# Nanobody variants against a Bradyrhizobium phage tail protein

This site on a Bradyrhizobium phage tail protein mixes aromatic and aliphatic side chains with acidic ones. A binder has to cover the nonpolar surface while accommodating nearby polar groups, which are costly to take out of water without hydrogen-bond partners.

Target: MPVGEYVSPDGRLKFLVTCPDGDWTVGFDGFPWHTHGSILAELSGQDEISAVERFLADLIGNVSVIALTRISGELTSVWVTDDPQGALRDCRKYGQDDETVEFRLWNGTRVDI

Starting nanobody: EVQLVESGGGLVKPGGSLRLSCAASGFTIRDYLMAWFRQAPGKEREFVSAIKGDGSTYYADSVKGRFTISRDNAKNSLYLQMNSLRAEDTAVYYCAAAPAGSPPYDQESFSVWGQGTLVTVSS

All structures and binding effects are computed, not measured, and could be mistaken. Numbering is sequential along each chain, with no antibody scheme. Each design is compared with the template, the best variant so far, and its substitutions carry forward only where stated.

## 1. A100G and Y105D

With A100G and Y105D in CDR3, the binder is predicted to bind far less strongly. In the template, Ala100 shares a backbone hydrogen bond with target His34, while Tyr105 lies against target Asp90, Cys91, Tyr94 and Gly95 and hydrogen-bonds to Glu99. The variant cannot be placed reliably. Glycine's flexibility or aspartate's charge among target acids could be responsible.

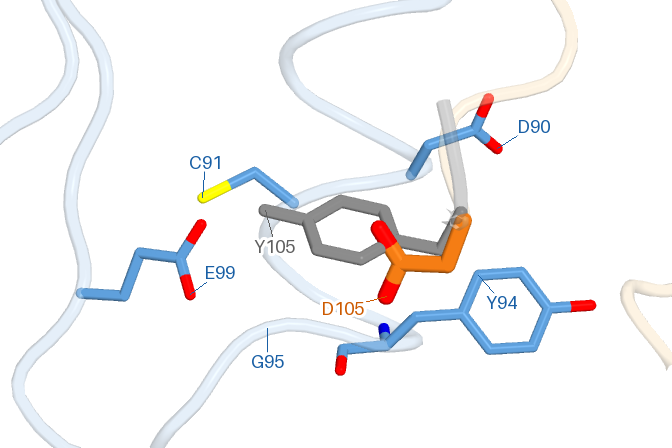
Y105D laid onto the template's pose near target Asp90, Tyr94 and Glu99, with the old side chain gray, the new orange and target residues blue. The close-ups each come from a single predicted structure, whose polar contacts are dashed; the description keeps to bonds found in a majority of the models.

## 2. G53T and S109Q

With G53T and S109Q, predicted binding goes up sharply, and both carry forward. Position 53 in CDR2 makes no lasting contact either way. Ser109 only grazes target Trp79, whereas Gln109 rests against it and hydrogen-bonds to target Trp33 and the Val80 backbone. The longer amide is the likelier cause, though it is not tested alone.

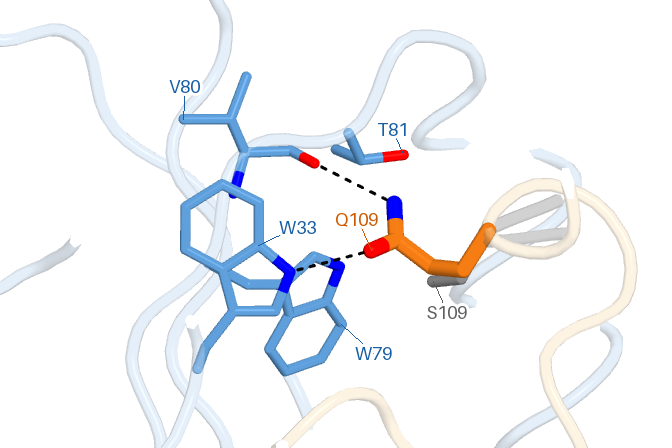
S109Q beside target Trp33, Trp79 and Val80.

## 3. E108F

The E108F variant is expected to bind far worse. Glu108 hydrogen-bonds to target Thr81, which phenylalanine cannot do. The ring meets target Asp83, Gly86 and Arg89, apparently too little compensation, and binder Gln109 loses its bond to target Trp33.

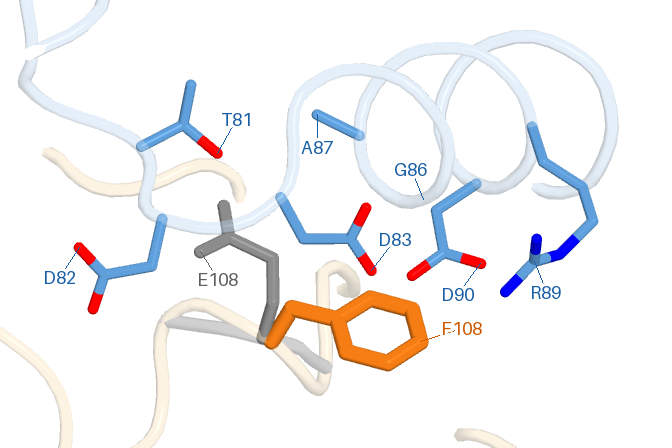
E108F beside target Thr81, Asp83 and Arg89.

## 4. D106M

Grafting D106M onto the template improves its modelled grip, and the substitution is kept. Asp106 touches target Ala87 but sits near the like charge of Asp90. Methionine lies against both and against target Trp79, probably replacing repulsion with useful nonpolar contact.

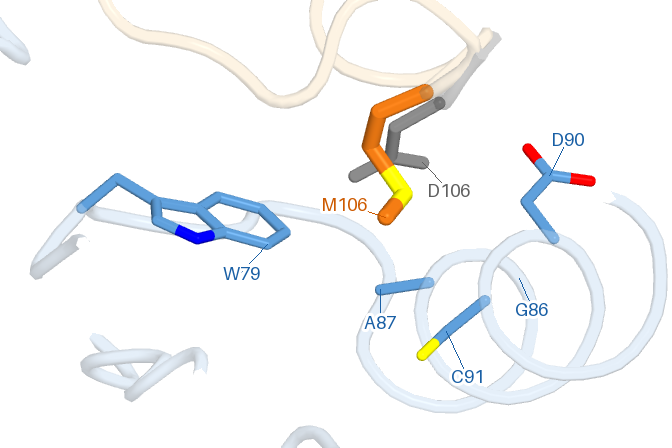
D106M beside target Trp79, Ala87 and Asp90.

## 5. P99Q

The computed verdict on P99Q is greatly reduced binding. Pro99 in CDR3 nestles against target Trp33 and Thr35. Glutamine leaves these to hydrogen-bond with target His34 and His36, while binder Tyr32 loses touch with that His36. Proline's shape and rigidity seem worth more than the new bonds.

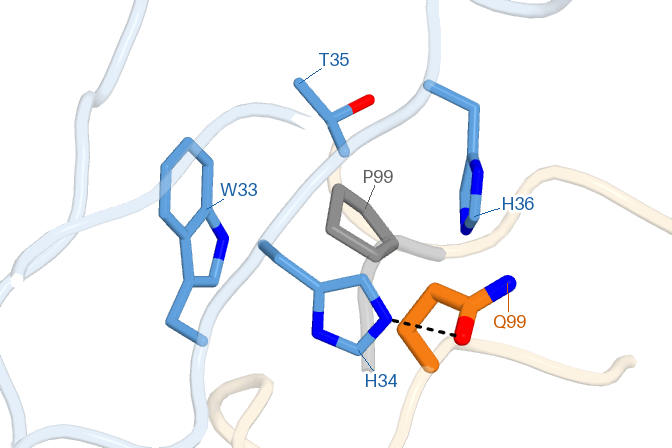
P99Q beside target Trp33, His34, Thr35 and His36.

## 6. Y105N and S111L

Edited by Y105N and S111L, the binder is predicted to bind much less strongly. Asn105 holds only target Tyr94, giving up tyrosine's broad contact and its bond to target Glu99. Leu111 keeps serine's contact with target Leu43 and adds Ile39. The missing ring is the more plausible cause, but this pair cannot establish that.

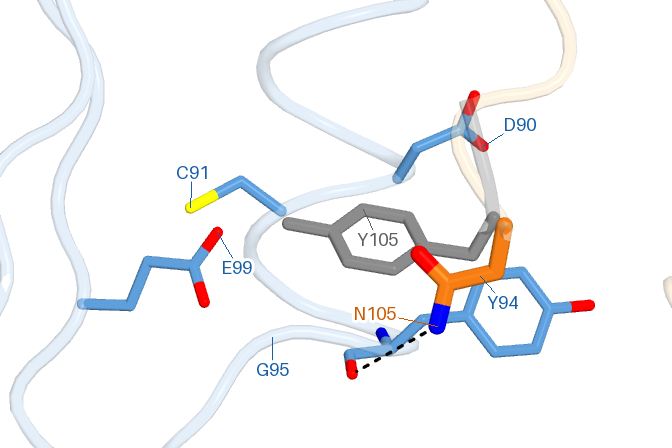
Y105N beside target Tyr94 and Glu99.

## 7. Q109E

With Q109E, modelled binding drops steeply. Glutamate hydrogen-bonds to target Trp79 and Thr81 in place of Trp33 and the Val80 backbone, and binder Glu108 loses target Thr81. Glutamate lacks the amide's hydrogen-bond donor, and the adjacent acids may compete for one partner.

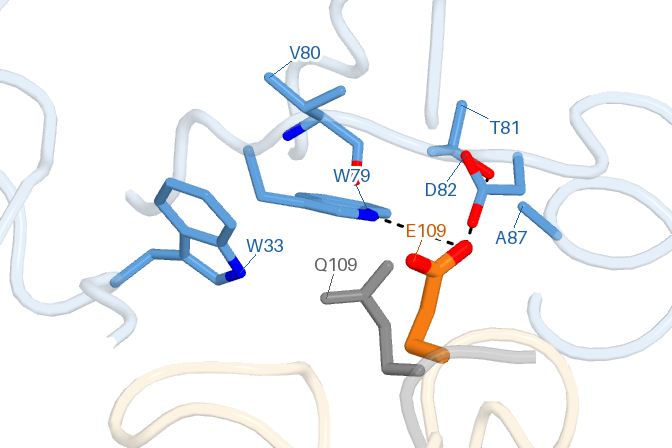
Q109E beside target Trp33, Trp79, Val80 and Thr81.

## 8. Y58W and E108K

The variant with Y58W and E108K is expected to bind far worse. In CDR2, Trp58 trades tyrosine's bond to the target Tyr94 backbone for contact with Gln96. Lys108 touches target Asp83 but forfeits hydrogen bonds to Thr81 and the Asp82 backbone. Either loss could matter, and a complementary charge does not rescue the pair.

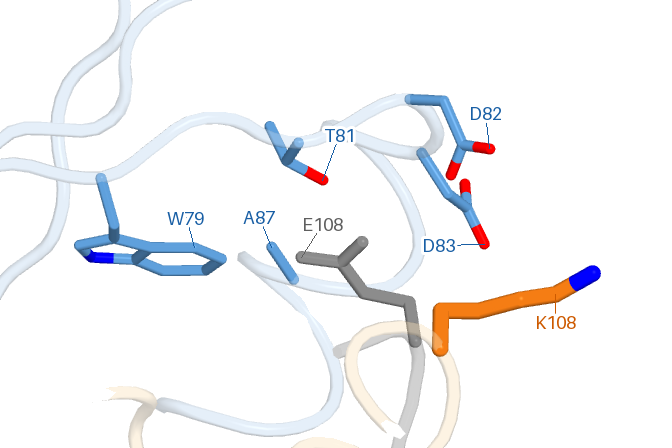
E108K beside target Thr81, Asp82 and Asp83.

## 9. P99D

Putting P99D on the template greatly loosens its predicted grip. Aspartate touches target His34 and, like glutamine, abandons Trp33 and Thr35. Since neutral and charged replacements both suffer, losing proline probably matters more than adding charge.

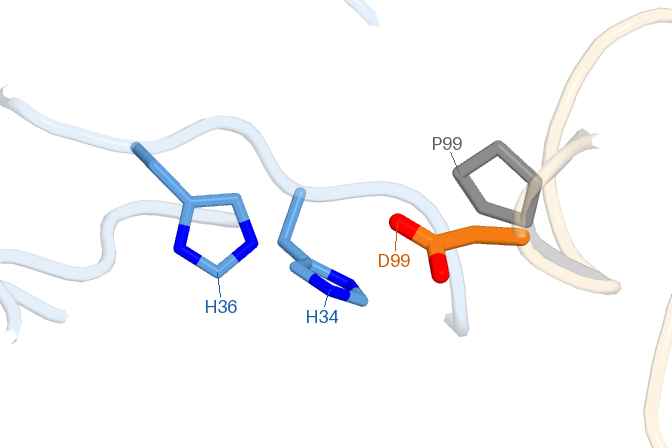
P99D near target His34 and His36, with the template laid onto the new pose.

## 10. M106Y and E108G

The prediction for M106Y with E108G is much reduced binding. Tyr106 retains methionine's partners and adds hydrogen bonds to target Thr81 and the Asp83 backbone. Gly108 merely brushes target Asp82. Glutamate's lost hold on this loop may outweigh the new bonds, although the two effects are not separated.

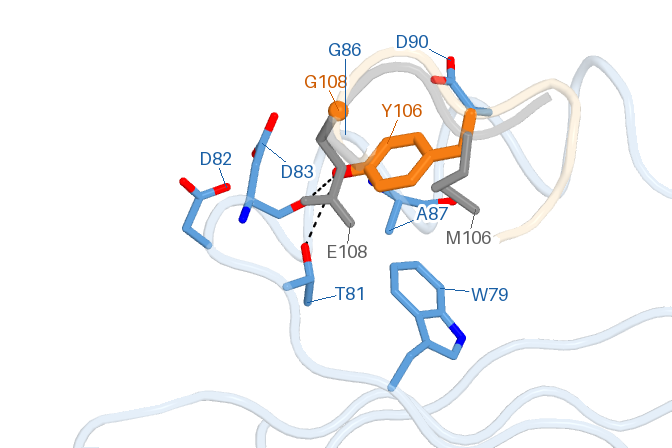
M106Y and E108G beside target Trp79, Thr81 and Asp83.

## 11. G101A

If the binder carries G101A, it is predicted to bind less strongly. The Gly101 backbone hydrogen-bonds to target Ser77. Alanine makes no stable contact, and that bond passes to binder Ser102. Glycine may permit a CDR3 conformation that a methyl group disfavors.

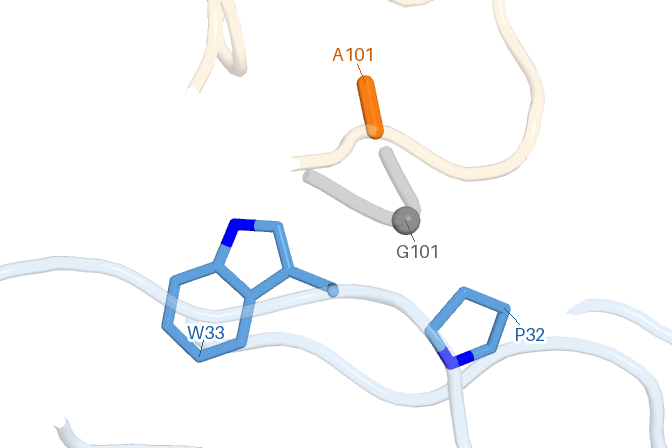
G101A beside target Pro32 and Trp33.

## 12. S111L

With S111L alone, computed binding goes up, and it joins the template. Leucine spans Ile39 and Leu43 on a target helix, where serine reaches only the latter, so it likely buries more nonpolar surface. In CDR1, Asp31 also gains hydrogen bonds to target His34 and His36. This points to Y105N as the liability in design 6.

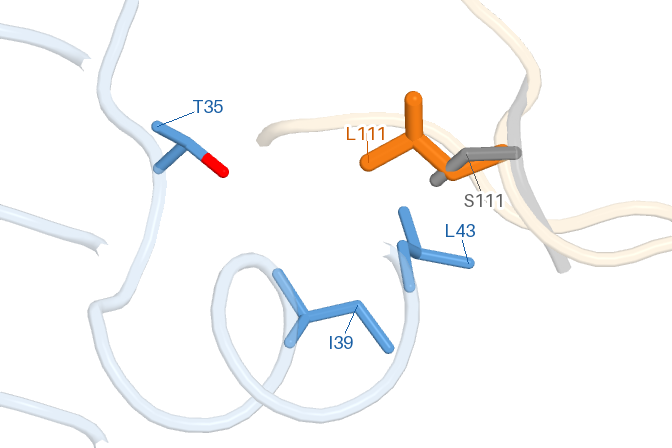
S111L beside target Ile39 and Leu43.

## 13. M106Y

The M106Y variant is modelled to bind worse. Tyrosine here reaches target Cys91 and hydrogen-bonds to Glu99, while binder Tyr105 loses contact with target Asp90 and Cys91. The rigid ring appears to crowd its neighbor where flexible methionine fits.

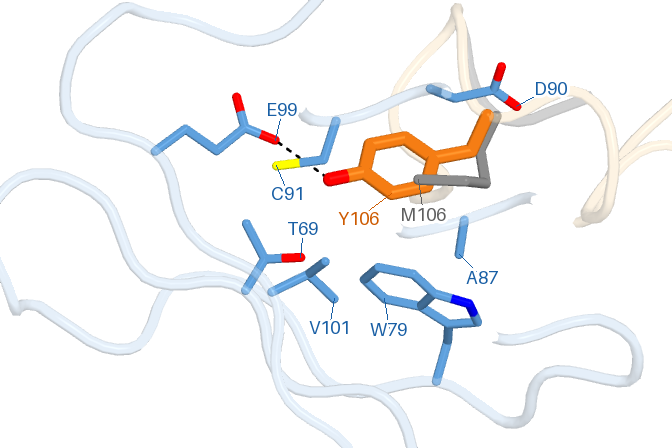
M106Y beside target Trp79, Cys91 and Glu99.

## 14. E108Y

Grafting E108Y onto the template is expected to loosen its grip severely. Like phenylalanine, tyrosine settles against target Asp83 and Gly86, without glutamate's bonds to Thr81 and the Asp82 backbone. Aromatic bulk again seems a poor exchange for well-placed hydrogen-bond acceptors.

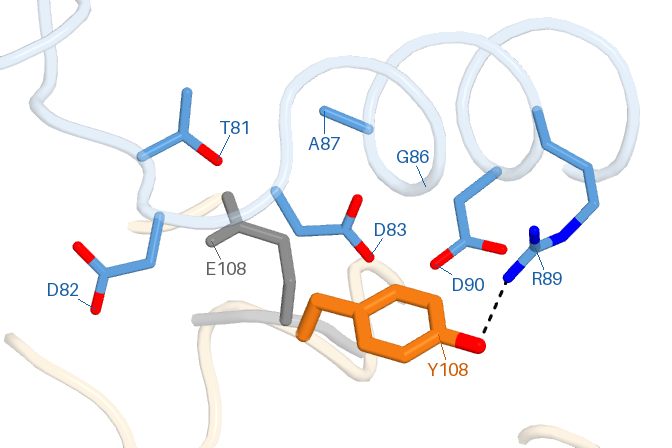
E108Y beside target Thr81, Asp83 and Gly86.

## 15. Y105T

The computed verdict on Y105T is greatly reduced binding. Threonine touches only target Tyr94, losing Asp90, Cys91, Gly95 and Glu99. As with asparagine, a short polar side chain apparently cannot cover this surface or reach the target carboxylate.

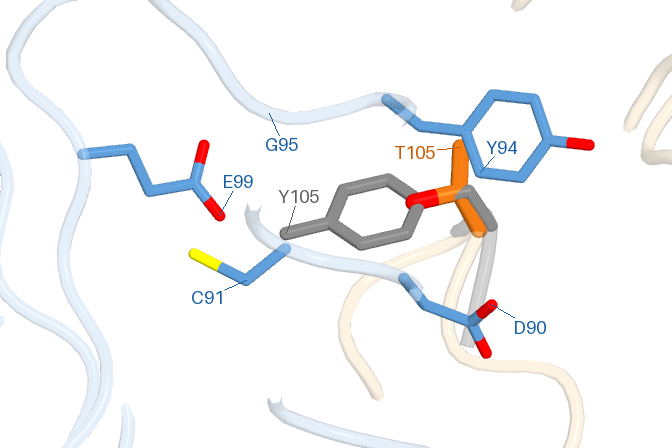
Y105T beside target Cys91, Tyr94 and Glu99.

## 16. S102E

Given S102E, the binder is predicted to bind far less strongly. Serine's hydrogen bond to target Trp33 disappears, and Glu102 meets target Pro32 and Ser77 instead. The binder shifts, pulling its framework Val2 off target Ile39 and Glu42. A longer, charged side chain probably does not fit the original arrangement.

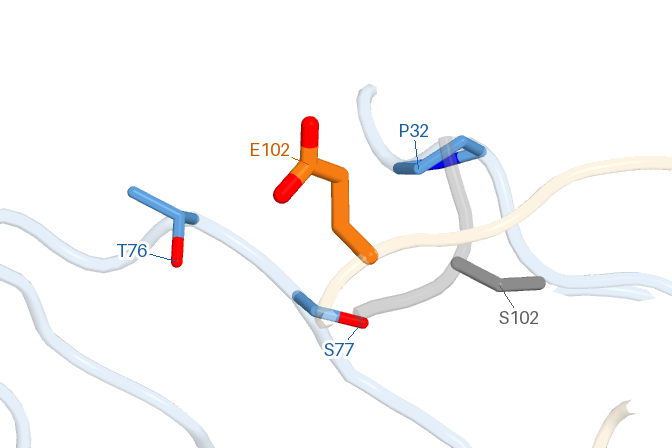
S102E near target Pro32 and Ser77, with the template laid onto the new pose.

## 17. S102Y and Y105F

With S102Y and Y105F, predicted binding falls sharply. No dependable complex emerges, so new contacts cannot explain the result. Tyr102 puts bulk where serine bonds to target Trp33, and Phe105 lacks the hydroxyl that bonds to target Glu99. Either could contribute.

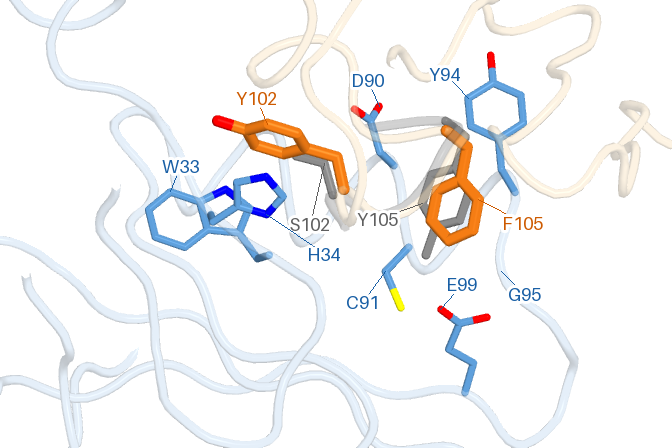
S102Y and Y105F with target Trp33, Tyr94 and Glu99.

## 18. E108Q

The E108Q variant is expected to bind worse. Glutamine keeps the hydrogen bond to target Thr81 but loses the one to the Asp82 backbone, and binder Asp31 releases the target histidines. Retaining part of glutamate's bonding may explain why it costs less than the aromatic replacements.

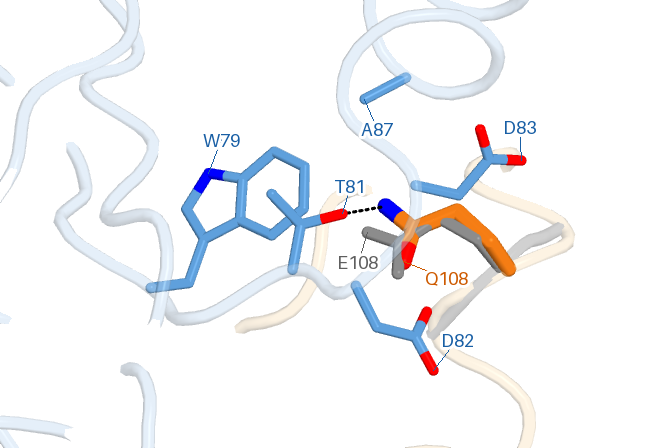
E108Q beside target Thr81, Asp82 and Asp83.

## 19. A100N and P103F

Adding A100N and P103F to the template greatly loosens its modelled grip. Asn100 preserves the backbone bond to target His34. Pro103 rests on target Trp79, whereas Phe103 moves to target Thr69 and Ser77. Losing proline's fit is a plausible cause, but neither substitution is isolated.

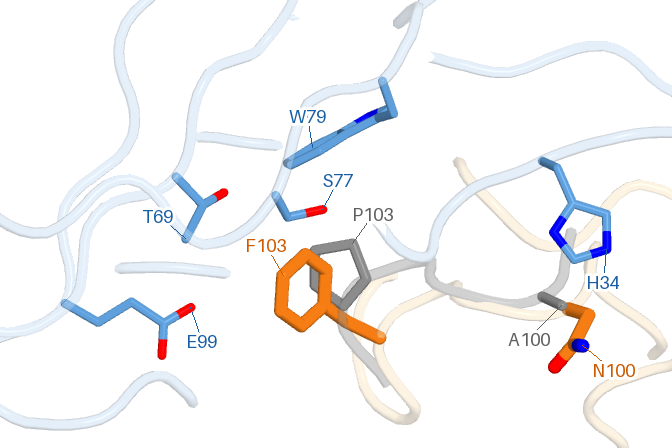
A100N and P103F beside target His34, Thr69, Ser77 and Trp79.

## What this target wants from a binder

The best overall is design 12, carrying G53T, D106M, S109Q and S111L. It is predicted to bind far better than the start, with a confidently modelled interface.

Final nanobody: EVQLVESGGGLVKPGGSLRLSCAASGFTIRDYLMAWFRQAPGKEREFVSAIKTDGSTYYADSVKGRFTISRDNAKNSLYLQMNSLRAEDTAVYYCAAAPAGSPPYMQEQFLVWGQGTLVTVSS

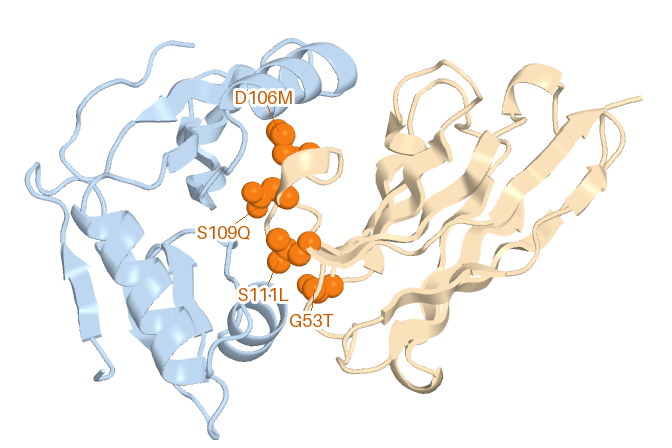
The final complex, with the target pale blue, the binder pale orange and side chains that differ from the start as orange spheres.

The predictions favor an interface carried by CDR3. Its nonpolar contacts come from Pro99 against target Trp33, Pro103 and flexible Met106 against target Trp79, and Leu111 across target Ile39 and Leu43. Binder Tyr105 supplies both a broad ring and a hydroxyl that reaches target Glu99.

For hydrogen bonding, they favor small residues at binder positions 101 and 102, a neutral amide at 109 facing target Trp33 and Val80, and glutamate at 108 facing target Thr81 and the Asp82 backbone. Nearby charge alone is a poor guide: replacing binder Asp106 helps, yet every design that replaces Glu108 fares worse.

The predictions argue against shortening binder Tyr105, replacing Pro99, putting aromatic rings at 106 or 108, or placing acids at 102, 106 or 109. New hydrogen bonds do not appear to repay the loss of contacts that already fit well.